The starting design is an antibody Fv, with a heavy chain (HC) and a light chain (LC), modelled against a single-stranded DNA-binding protein from Spirochaetota. All structures and binding effects here are computed, not measured.

Starting design: VH: EVQLVESGGGLVQPGGSLRLSCAASGFTFSEYQMNWVRQAPGKGLEWVSWISAFSRVIYYADSVKGRFTISRDNAKNSLSLQMNSLRDEDTAVYYCARKIETPKIRAMDVWGQGTTVTVSS VL: DIQMTQSPSSVSASVGDRVTITCRASQGILEDLAWYQQKPGKAPKFLIYAASNLHSGVPSRFSGSGSGTDFTLTISSLQPEDFATYYCLQTQVRLLTFGGGTKVEIK

Target: MNLINSLVIEGNIVRDPLYKETAKGNSLCTFSIASNRAYKSSEGSLEKEVSYFDVETWGNLAQSCTQNGSKGRGVRVVGRLKQNRWVGSDGKNYSKVSVVAEHVEFKPVFAKKEKGLDENELNLSENPEKEGKEEAIPAF

Computed backbone of the complex, before any changes:
Amino acid sequence: MNLINSLVIEGNIVRDPLYKETAKGNSLCTFSIASNRAYKSSEGSLEKEVSYFDVETWGNLAQSCTQNGSKGRGVRVVGRLKQNRWVGSDGKNYSKVSVVAEHVEFKPVFAKKEKGLDENELNLSENPEKEGKEEAIPAF
Amino acid sequence: EVQLVESGGGLVQPGGSLRLSCAASGFTFSEYQMNWVRQAPGKGLEWVSWISAFSRVIYYADSVKGRFTISRDNAKNSLSLQMNSLRDEDTAVYYCARKIETPKIRAMDVWGQGTTVTVSS
Amino acid sequence: DIQMTQSPSSVSASVGDRVTITCRASQGILEDLAWYQQKPGKAPKFLIYAASNLHSGVPSRFSGSGSGTDFTLTISSLQPEDFATYYCLQTQVRLLTFGGGTKVEIK
Repeated sequence: MNLINSLVIEGNIVRDPLYKETAKGNSLCTFSIASNRAYKSSEGSLEKEVSYFDVETWGNLAQSCTQNGSKGRGVRVVGRLKQNRWVGSDGKNYSKVSVVAEHVEFKPVFAKKEKGLDENELNLSENPEKEGKEEAIPAF
Repeated sequence: EVQLVESGGGLVQPGGSLRLSCAASGFTFSEYQMNWVRQAPGKGLEWVSWISAFSRVIYYADSVKGRFTISRDNAKNSLSLQMNSLRDEDTAVYYCARKIETPKIRAMDVWGQGTTVTVSS
Repeated sequence: DIQMTQSPSSVSASVGDRVTITCRASQGILEDLAWYQQKPGKAPKFLIYAASNLHSGVPSRFSGSGSGTDFTLTISSLQPEDFATYYCLQTQVRLLTFGGGTKVEIK
């Protein structure tokens, strides 16, 4: 019996999804999303926070995500958390949490004139990696 | 030992067709995305197309879309490029290239020697 | 499309010189940039991935840096075998684009 592990997140795809077909013929598509949050600080100013979440998709969903997903595309992801662990080339143990998607909803693509600051701002150019030299590299 | 060898280049008139082939050896061909990249005489590199390991996903540069068709035969370890409606600007050396696809590495690491296509006006 | 602009288009330098080549993307590409070396009549050779990581077997005199839109390739002490044309490639989006190339000529 599986315990509850479910989440829903929204964000914008950071870069075009990585698409791979495994030796067994399974489709795998991975991408990161930038999830923005705005809040009012204790001093009254509007503050912004961005979080980056790694998403993996399999099978027909993977093919759908590589076809419909691109840098900047808005998405809603329903899925579960998964921890990946591996031994790096330096012999050290690494781990990374990702979202295994069960459903991905693609938000509409809008015309150029809806280019507000939010669309252009932080969702597409941030590099979340700052620590650890070797990042999680899922078996592809 | 990892090797890519292109063939099928030649001289063709504008509007004609030509089919390029790329033979792969020394690695498990069916595990890799494959690319075509071209280089016009005296010019820089231009990406043309790529195809996923089992052909489920294919992309083309706008300059060749609708005229070129990339394909592969994993049983024969071969990559192909069918080129139709050829134009003078398609004159180039055509390279096939293997691409590494990981979250960190997105790059073409192994290239063939190239095959020359000349479209005479 | 993401346009990649390389500069300079050519540079003449002596053995032992430090050579710096720049590549600019028309929009942010994080660190999704590769560098290639091409000698006349030969296929391109893979040098650097993810802006700054040397591919196996590449001499340590090569280094890459940058993120976002501005990237550099540096040869710290130019050798005779480094005479070549160098290309950057953005790999952030599926429609791949190369820079125009920088020819390094040894005096």

Numbering is sequential along each chain. Binder residues are marked HC or LC, and unmarked residues belong to the target.

CDR-H2 sits on a target strand, where HC Ser52, HC Phe54 and HC Arg56 surround Glu21 and HC Val57 rests against Tyr19. CDR-H3 covers Leu18. The light chain holds the nearby loops, with salt bridges from LC Asp32 to Arg15 and from LC Arg94 to Asp16, plus hydrogen bonds to Lys71.

Each design is made from, and compared with, the best so far, called the reference.

## Design 1

Problem: Describe the predicted binding consequence of HC F54Y + LC G28L.

Solution: Decline. In the reference, the HC Phe54 backbone hydrogen-bonds to Glu21 and the LC Gly28 backbone to Lys71. Both substitutions add bulk at these contacts, but the variant has no reliable pose to show whether either disturbs them. Neither is kept.

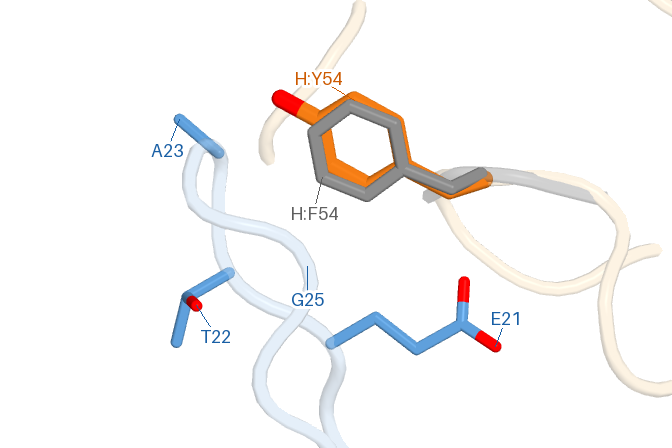
HC F54Y near Glu21 and Ala23, with the old side chain gray, the new one orange and target residues blue. Each close-up shows one of several predicted models, with close polar atoms joined by dashes; the discussion ignores those that don't recur across predictions.

## Design 2

Problem: Verdict on HC T102D + LC V93Q?

Solution: Predicted to be beneficial, so this becomes the reference. HC Asp102 only grazes Leu18, as threonine does. LC Gln93 keeps valine's contact with Asp16 but loses Lys71, and HC Glu101 moves from Leu18 to Lys20. Added negative charge may suit the basic residues nearby, though neither substitution can be credited alone.

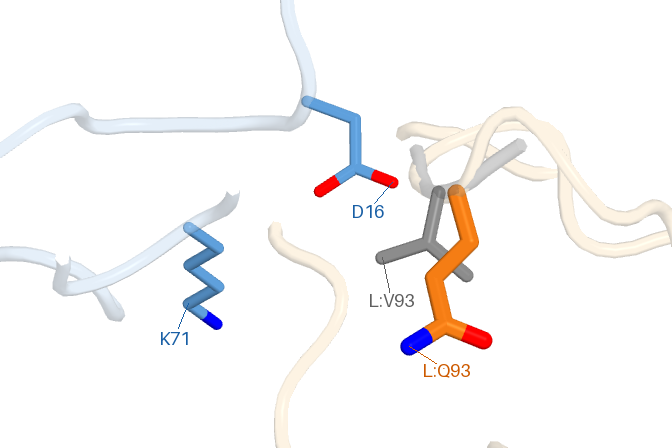
LC V93Q beside Asp16 and Lys71.

## Design 3

Problem: Is it true that HC E101V + LC D32F would leave binding unaffected?

Solution: No, predicted binding drops sharply. Hydrophobic side chains replace the acids facing Lys20 and Arg15. Losing both charge pairings is a plausible cause, but no dependable pose emerges to confirm it. The reference stands.

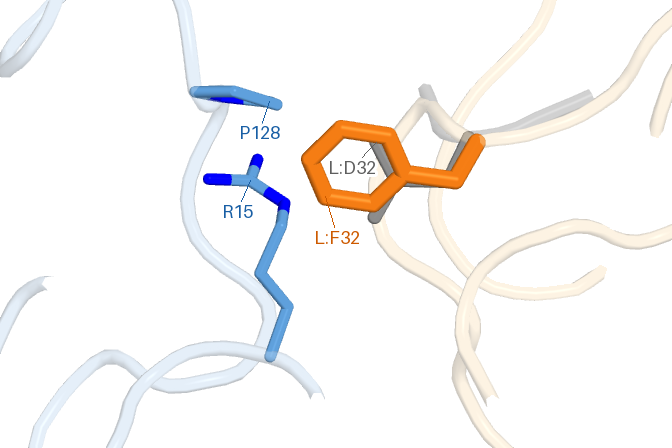
LC D32F near Arg15 and Pro128, with the variant laid onto the reference pose.

## Design 4

Problem: Does binding survive HC R106N intact?

Solution: No, it is predicted to weaken. HC Arg106 lies against Arg15 and Leu18 and hydrogen-bonds to the Asp16 backbone. The shorter asparagine makes no lasting contact, and neighbouring CDR-H3 contacts with Leu18 and Lys20 also disappear. Arginine stays, its reach apparently outweighing any repulsion from Arg15.

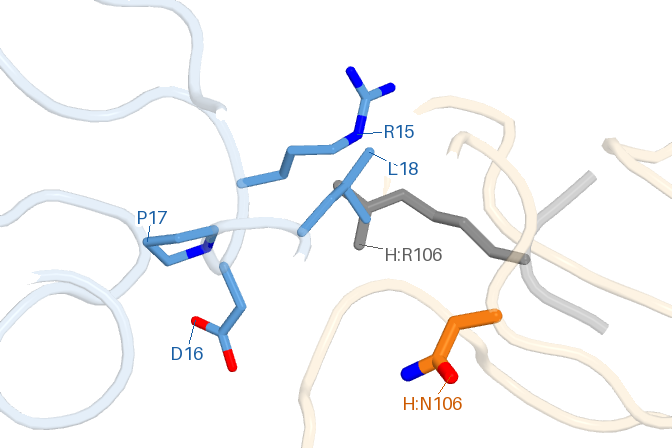
HC R106N beside Arg15, Asp16 and Leu18.

## Design 5

Problem: Predict the outcome of LC G28H on complex formation.

Solution: It is predicted to be essentially unaffected. The pose shifts, but the hydrogen bond to Lys71 persists, presumably because it uses the binder's backbone and needs no particular side chain. Glycine is retained.

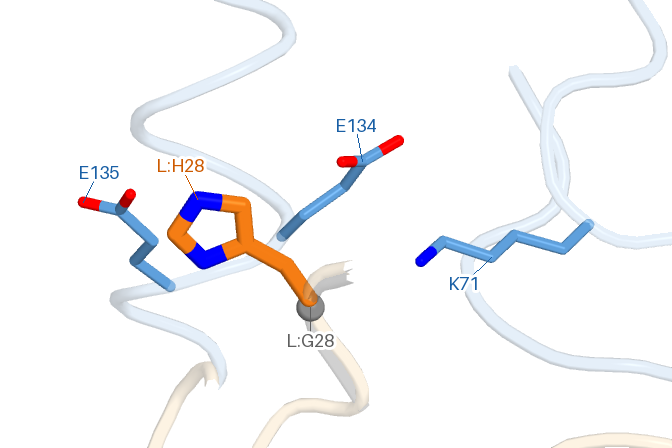
LC G28H near Lys71, Glu134 and Glu135, with the old binder laid onto the new pose.

## Design 6

Problem: If you tried LC E31F + LC D32M, what outcome for binding would you anticipate?

Solution: Essentially no predicted change. LC Met32 still touches Arg15 but cannot form the salt bridge. LC Phe31 reaches Lys130, whereas glutamate has no steady partner, and HC Arg106 gains a hydrogen bond to the Pro17 backbone. These gains may offset the loss. The reference stands.

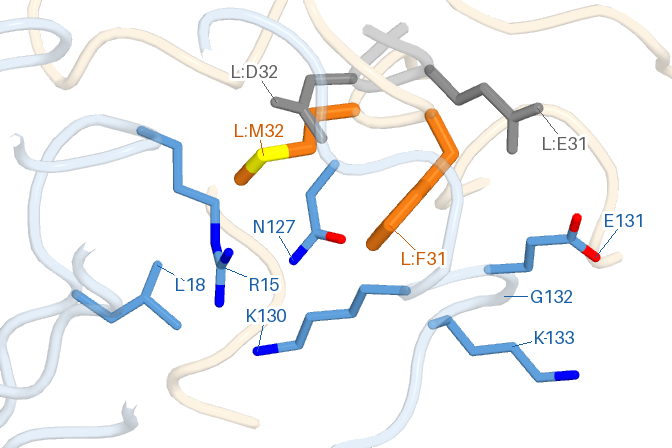
LC E31F + LC D32M near Arg15, Asn127 and Lys130.

## Design 7

Problem: Describe the predicted binding consequence of LC R94H.

Solution: None. Histidine gives up arginine's salt bridge with Asp16 and hydrogen bond to Gly69. It keeps the backbone-mediated bonds with Asp16 and Thr66 and settles against Thr66. The salt bridge seems dispensable here, perhaps because CDR-H3 also gains contacts. The substitution is not kept.

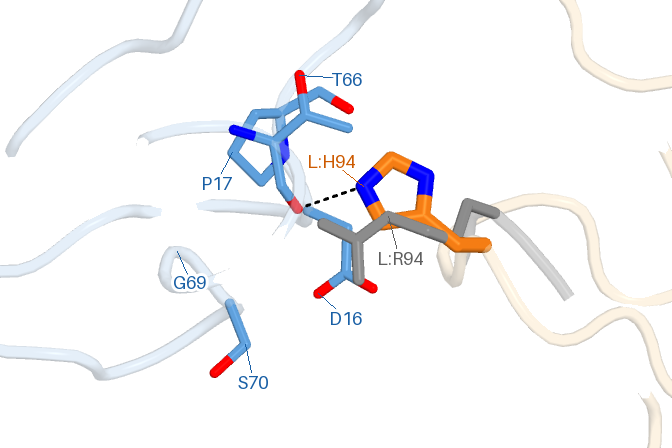
LC R94H among Asp16, Thr66 and Gly69.

## Design 8

Problem: Verdict on HC S52I + LC L30S?

Solution: Predicted to be strongly detrimental, and discarded. HC Ser52 fits against Tyr19 and hydrogen-bonds to Glu21, while LC Leu30 touches Leu124 and Glu126. Branched isoleucine may crowd the first site and serine may underfill the second, but there is no trustworthy pose to check.

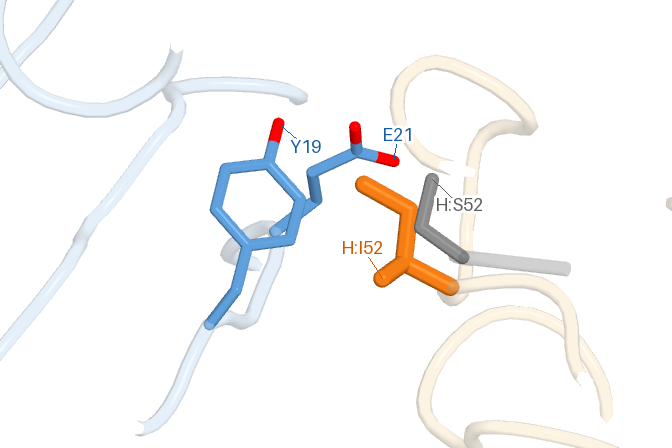
HC S52I beside Tyr19 and Glu21, with the variant laid onto the reference pose.

## Design 9

Problem: Is it true that HC S55I would leave binding unaffected?

Solution: No, predicted binding falls steeply, and the pose becomes uncertain. HC Ser55 only brushes Glu21, so its contacts do not explain the loss. A small polar residue may be needed to preserve the shape of CDR-H2. Serine stays.

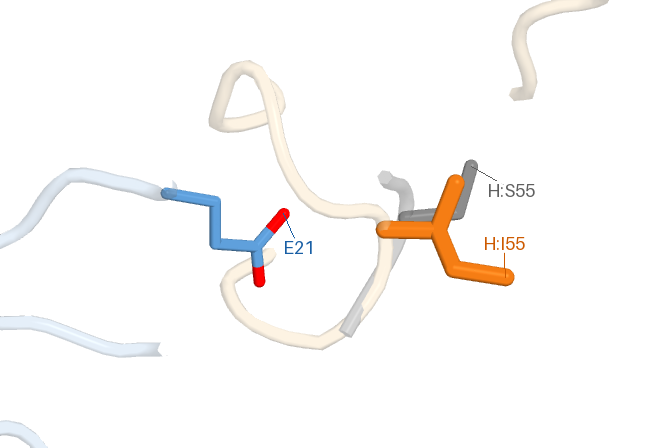
HC S55I near Glu21, with the variant laid onto the reference pose.

## Design 10

Problem: Does binding survive LC Q92N intact?

Solution: Yes, and it is predicted to improve, making this the reference. Asparagine keeps glutamine's packing against Arg15 and Lys71, its backbone pairing with Asp16 and its hydrogen bond to Lys71. LC Gln27 also regains a bond to Lys71. The shorter amide may let that lysine sit better between the light-chain loops.

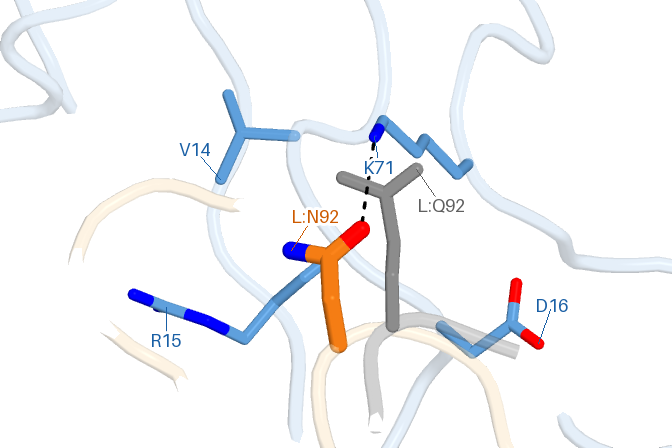
LC Q92N among Arg15, Asp16 and Lys71.

## Design 11

Problem: Predict the outcome of HC F54Y on complex formation.

Solution: It is predicted to stay about the same, so phenylalanine remains. Tyrosine preserves the contacts with Glu21 and Gly25 and adds a hydrogen bond to the Ala23 backbone, which may merely replace one to water. This casts suspicion on LC G28L in design 1, although the reference has since changed.

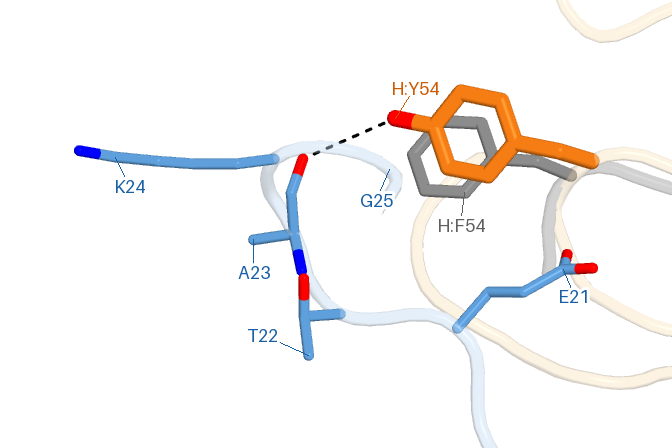
HC F54Y beside Glu21, Ala23 and Gly25.

## Design 12

Problem: If you tried HC E101N + LC N92Q, what outcome for binding would you anticipate?

Solution: A large predicted decline. HC Asn101 hydrogen-bonds to Lys20 but lacks glutamate's complementary charge. LC Gln92 keeps its own contacts, yet the bond from LC Gln27 to Lys71 vanishes. Undoing design 10 probably explains part of the decline, and the lost charge may add to it. Neither substitution is kept.

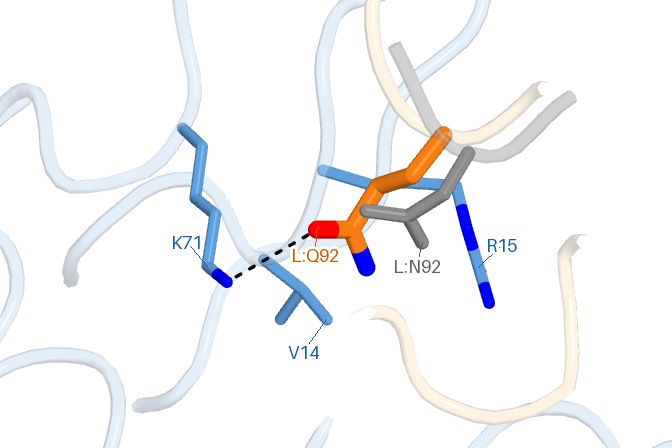
LC N92Q near Val14, Arg15 and Lys71.

## Design 13

Problem: Describe the predicted binding consequence of HC S52R + LC L30M.

Solution: Decline, and a large one, leaving no credible pose. LC Leu30 only skims Val14 and Arg15 in the reference, whereas HC Ser52 engages Tyr19 and Glu21. As in design 8, crowding at HC position 52 is the likelier cause, though neither design isolates it. The reference stands.

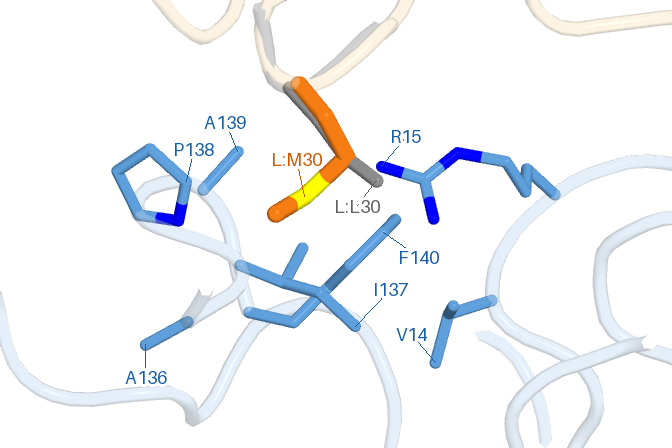
LC L30M near Val14, Arg15 and the target's C-terminal residues, with the variant laid onto the reference pose.

## Design 14

Problem: Verdict on HC F54K + LC R94K?

Solution: Predicted to be detrimental. Both lysines keep the existing hydrogen bonds, but HC Lys54 loses packing against Gly25 and LC Lys94 against Asp16. The pose shifts and LC Asn92 lets go of Lys71. Flexible lysines may stand in poorly for flat ring and guanidinium groups. Neither is kept.

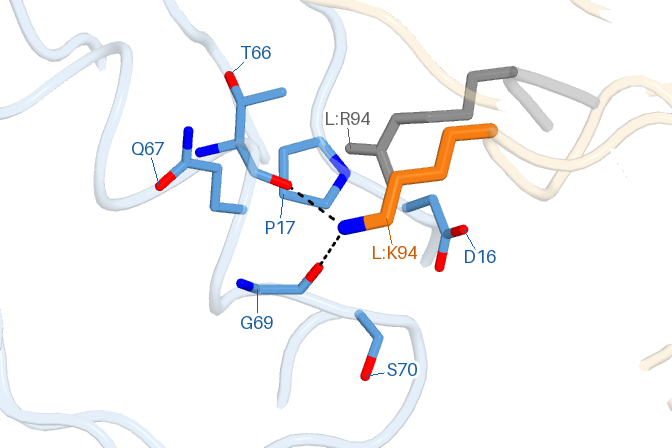
LC R94K among Asp16, Thr66 and Gly69.

## Design 15

Problem: Is it true that HC K104F + LC Q93I would leave binding unaffected?

Solution: No, predicted binding rises, and this becomes the reference. HC Phe104 rests on Thr30, whereas lysine has no stable contact. LC Ile93 keeps Asp16 and adds packing against Lys71. In the shifted pose, LC Asn92 bonds to the Val14 backbone while HC Tyr59 releases Thr66. Added nonpolar packing probably helps, though the two contributions cannot be separated.

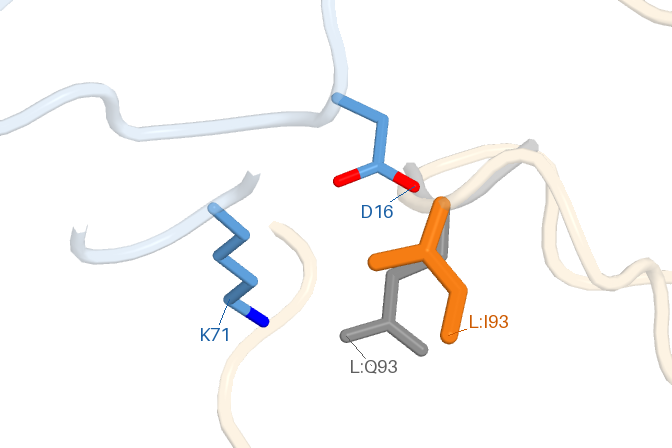
LC Q93I beside Asp16 and Lys71, with the old binder laid onto the new pose.

## Design 16

Problem: Does binding survive HC Q33D + HC F54T intact?

Solution: Yes, it is predicted to remain essentially intact. HC Asp33 loses glutamine's hydrogen bond to the Tyr19 backbone, while HC Thr54 trades contact with Gly25 for a side-chain bond to Glu21. As the pose shifts, HC Ser52 loses its bond to Glu21 and HC Arg56 switches from Gly25 to Ser27. The exchanges appear to balance, and the reference stands.

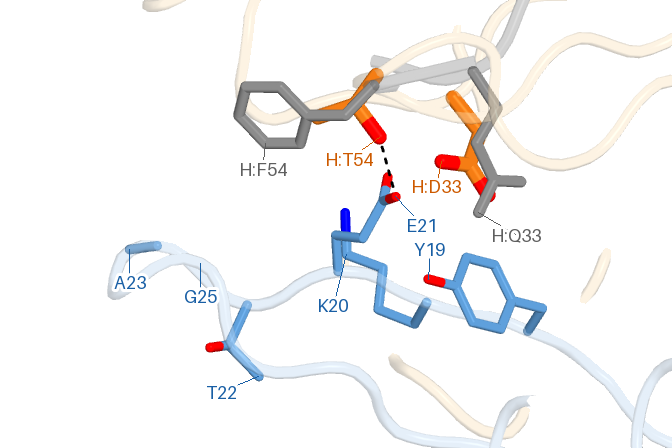
HC Q33D + HC F54T near Tyr19, Lys20 and Glu21.

## Design 17

Problem: Predict the outcome of HC F54T + LC I93Q on complex formation.

Solution: Complex formation is predicted to be disfavoured, so neither is kept. The pose shifts, with HC Thr54 again bonding to Glu21 and losing Gly25, while LC Gln93 loses Lys71. Since threonine is tolerated in design 16, removing isoleucine is the likelier cause, though neither substitution is tested alone.

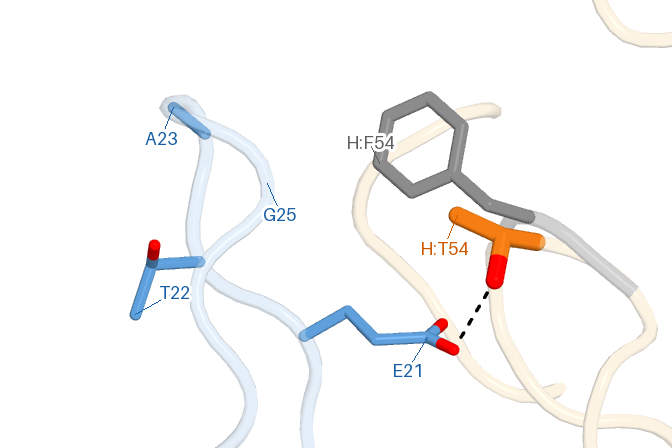
HC F54T beside Glu21, Ala23 and Gly25.

## The final design

The best overall is design 15, which carries HC T102D + HC K104F + LC Q92N + LC V93I relative to the start. It is predicted to bind far better than the starting design, with a confidently modelled interface.

Final sequence: VH: EVQLVESGGGLVQPGGSLRLSCAASGFTFSEYQMNWVRQAPGKGLEWVSWISAFSRVIYYADSVKGRFTISRDNAKNSLSLQMNSLRDEDTAVYYCARKIEDPFIRAMDVWGQGTTVTVSS VL: DIQMTQSPSSVSASVGDRVTITCRASQGILEDLAWYQQKPGKAPKFLIYAASNLHSGVPSRFSGSGSGTDFTLTISSLQPEDFATYYCLQTNIRLLTFGGGTKVEIK

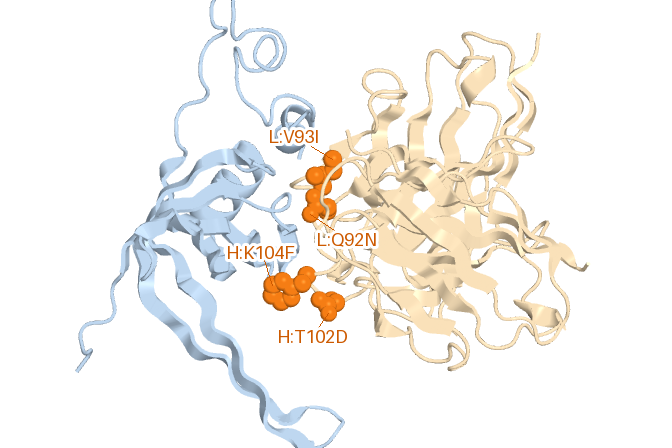
The final complex, with the target pale blue, the binder pale orange and side chains that differ from the start as orange spheres.

## What this target wants

Around Tyr19 and Glu21, the predictions favour a largely unchanged CDR-H2: small serines at HC 52 and 55, with HC Arg56 facing Glu21. An aromatic ring suits HC 54, although threonine is tolerated in one pairing. In CDR-H3 they favour an acid at HC 101 near Lys20 and the long HC Arg106 reaching Leu18 and the Asp16 backbone.

Around Arg15, Asp16 and Lys71, they favour the short amide of LC Asn92, the only gain traced to a single substitution. Nonpolar LC Ile93 and HC Phe104 are favoured as a pair, against Lys71 and Thr30 respectively. The salt bridges of LC Asp32 and LC Arg94 each appear replaceable when other contacts form.

The predictions argue against isoleucine at HC 55, asparagine at HC 106, and lysines at HC 54 and LC 94 together. Enlarging HC Ser52 or neutralising HC Glu101 also looks costly, though that evidence comes only from paired substitutions.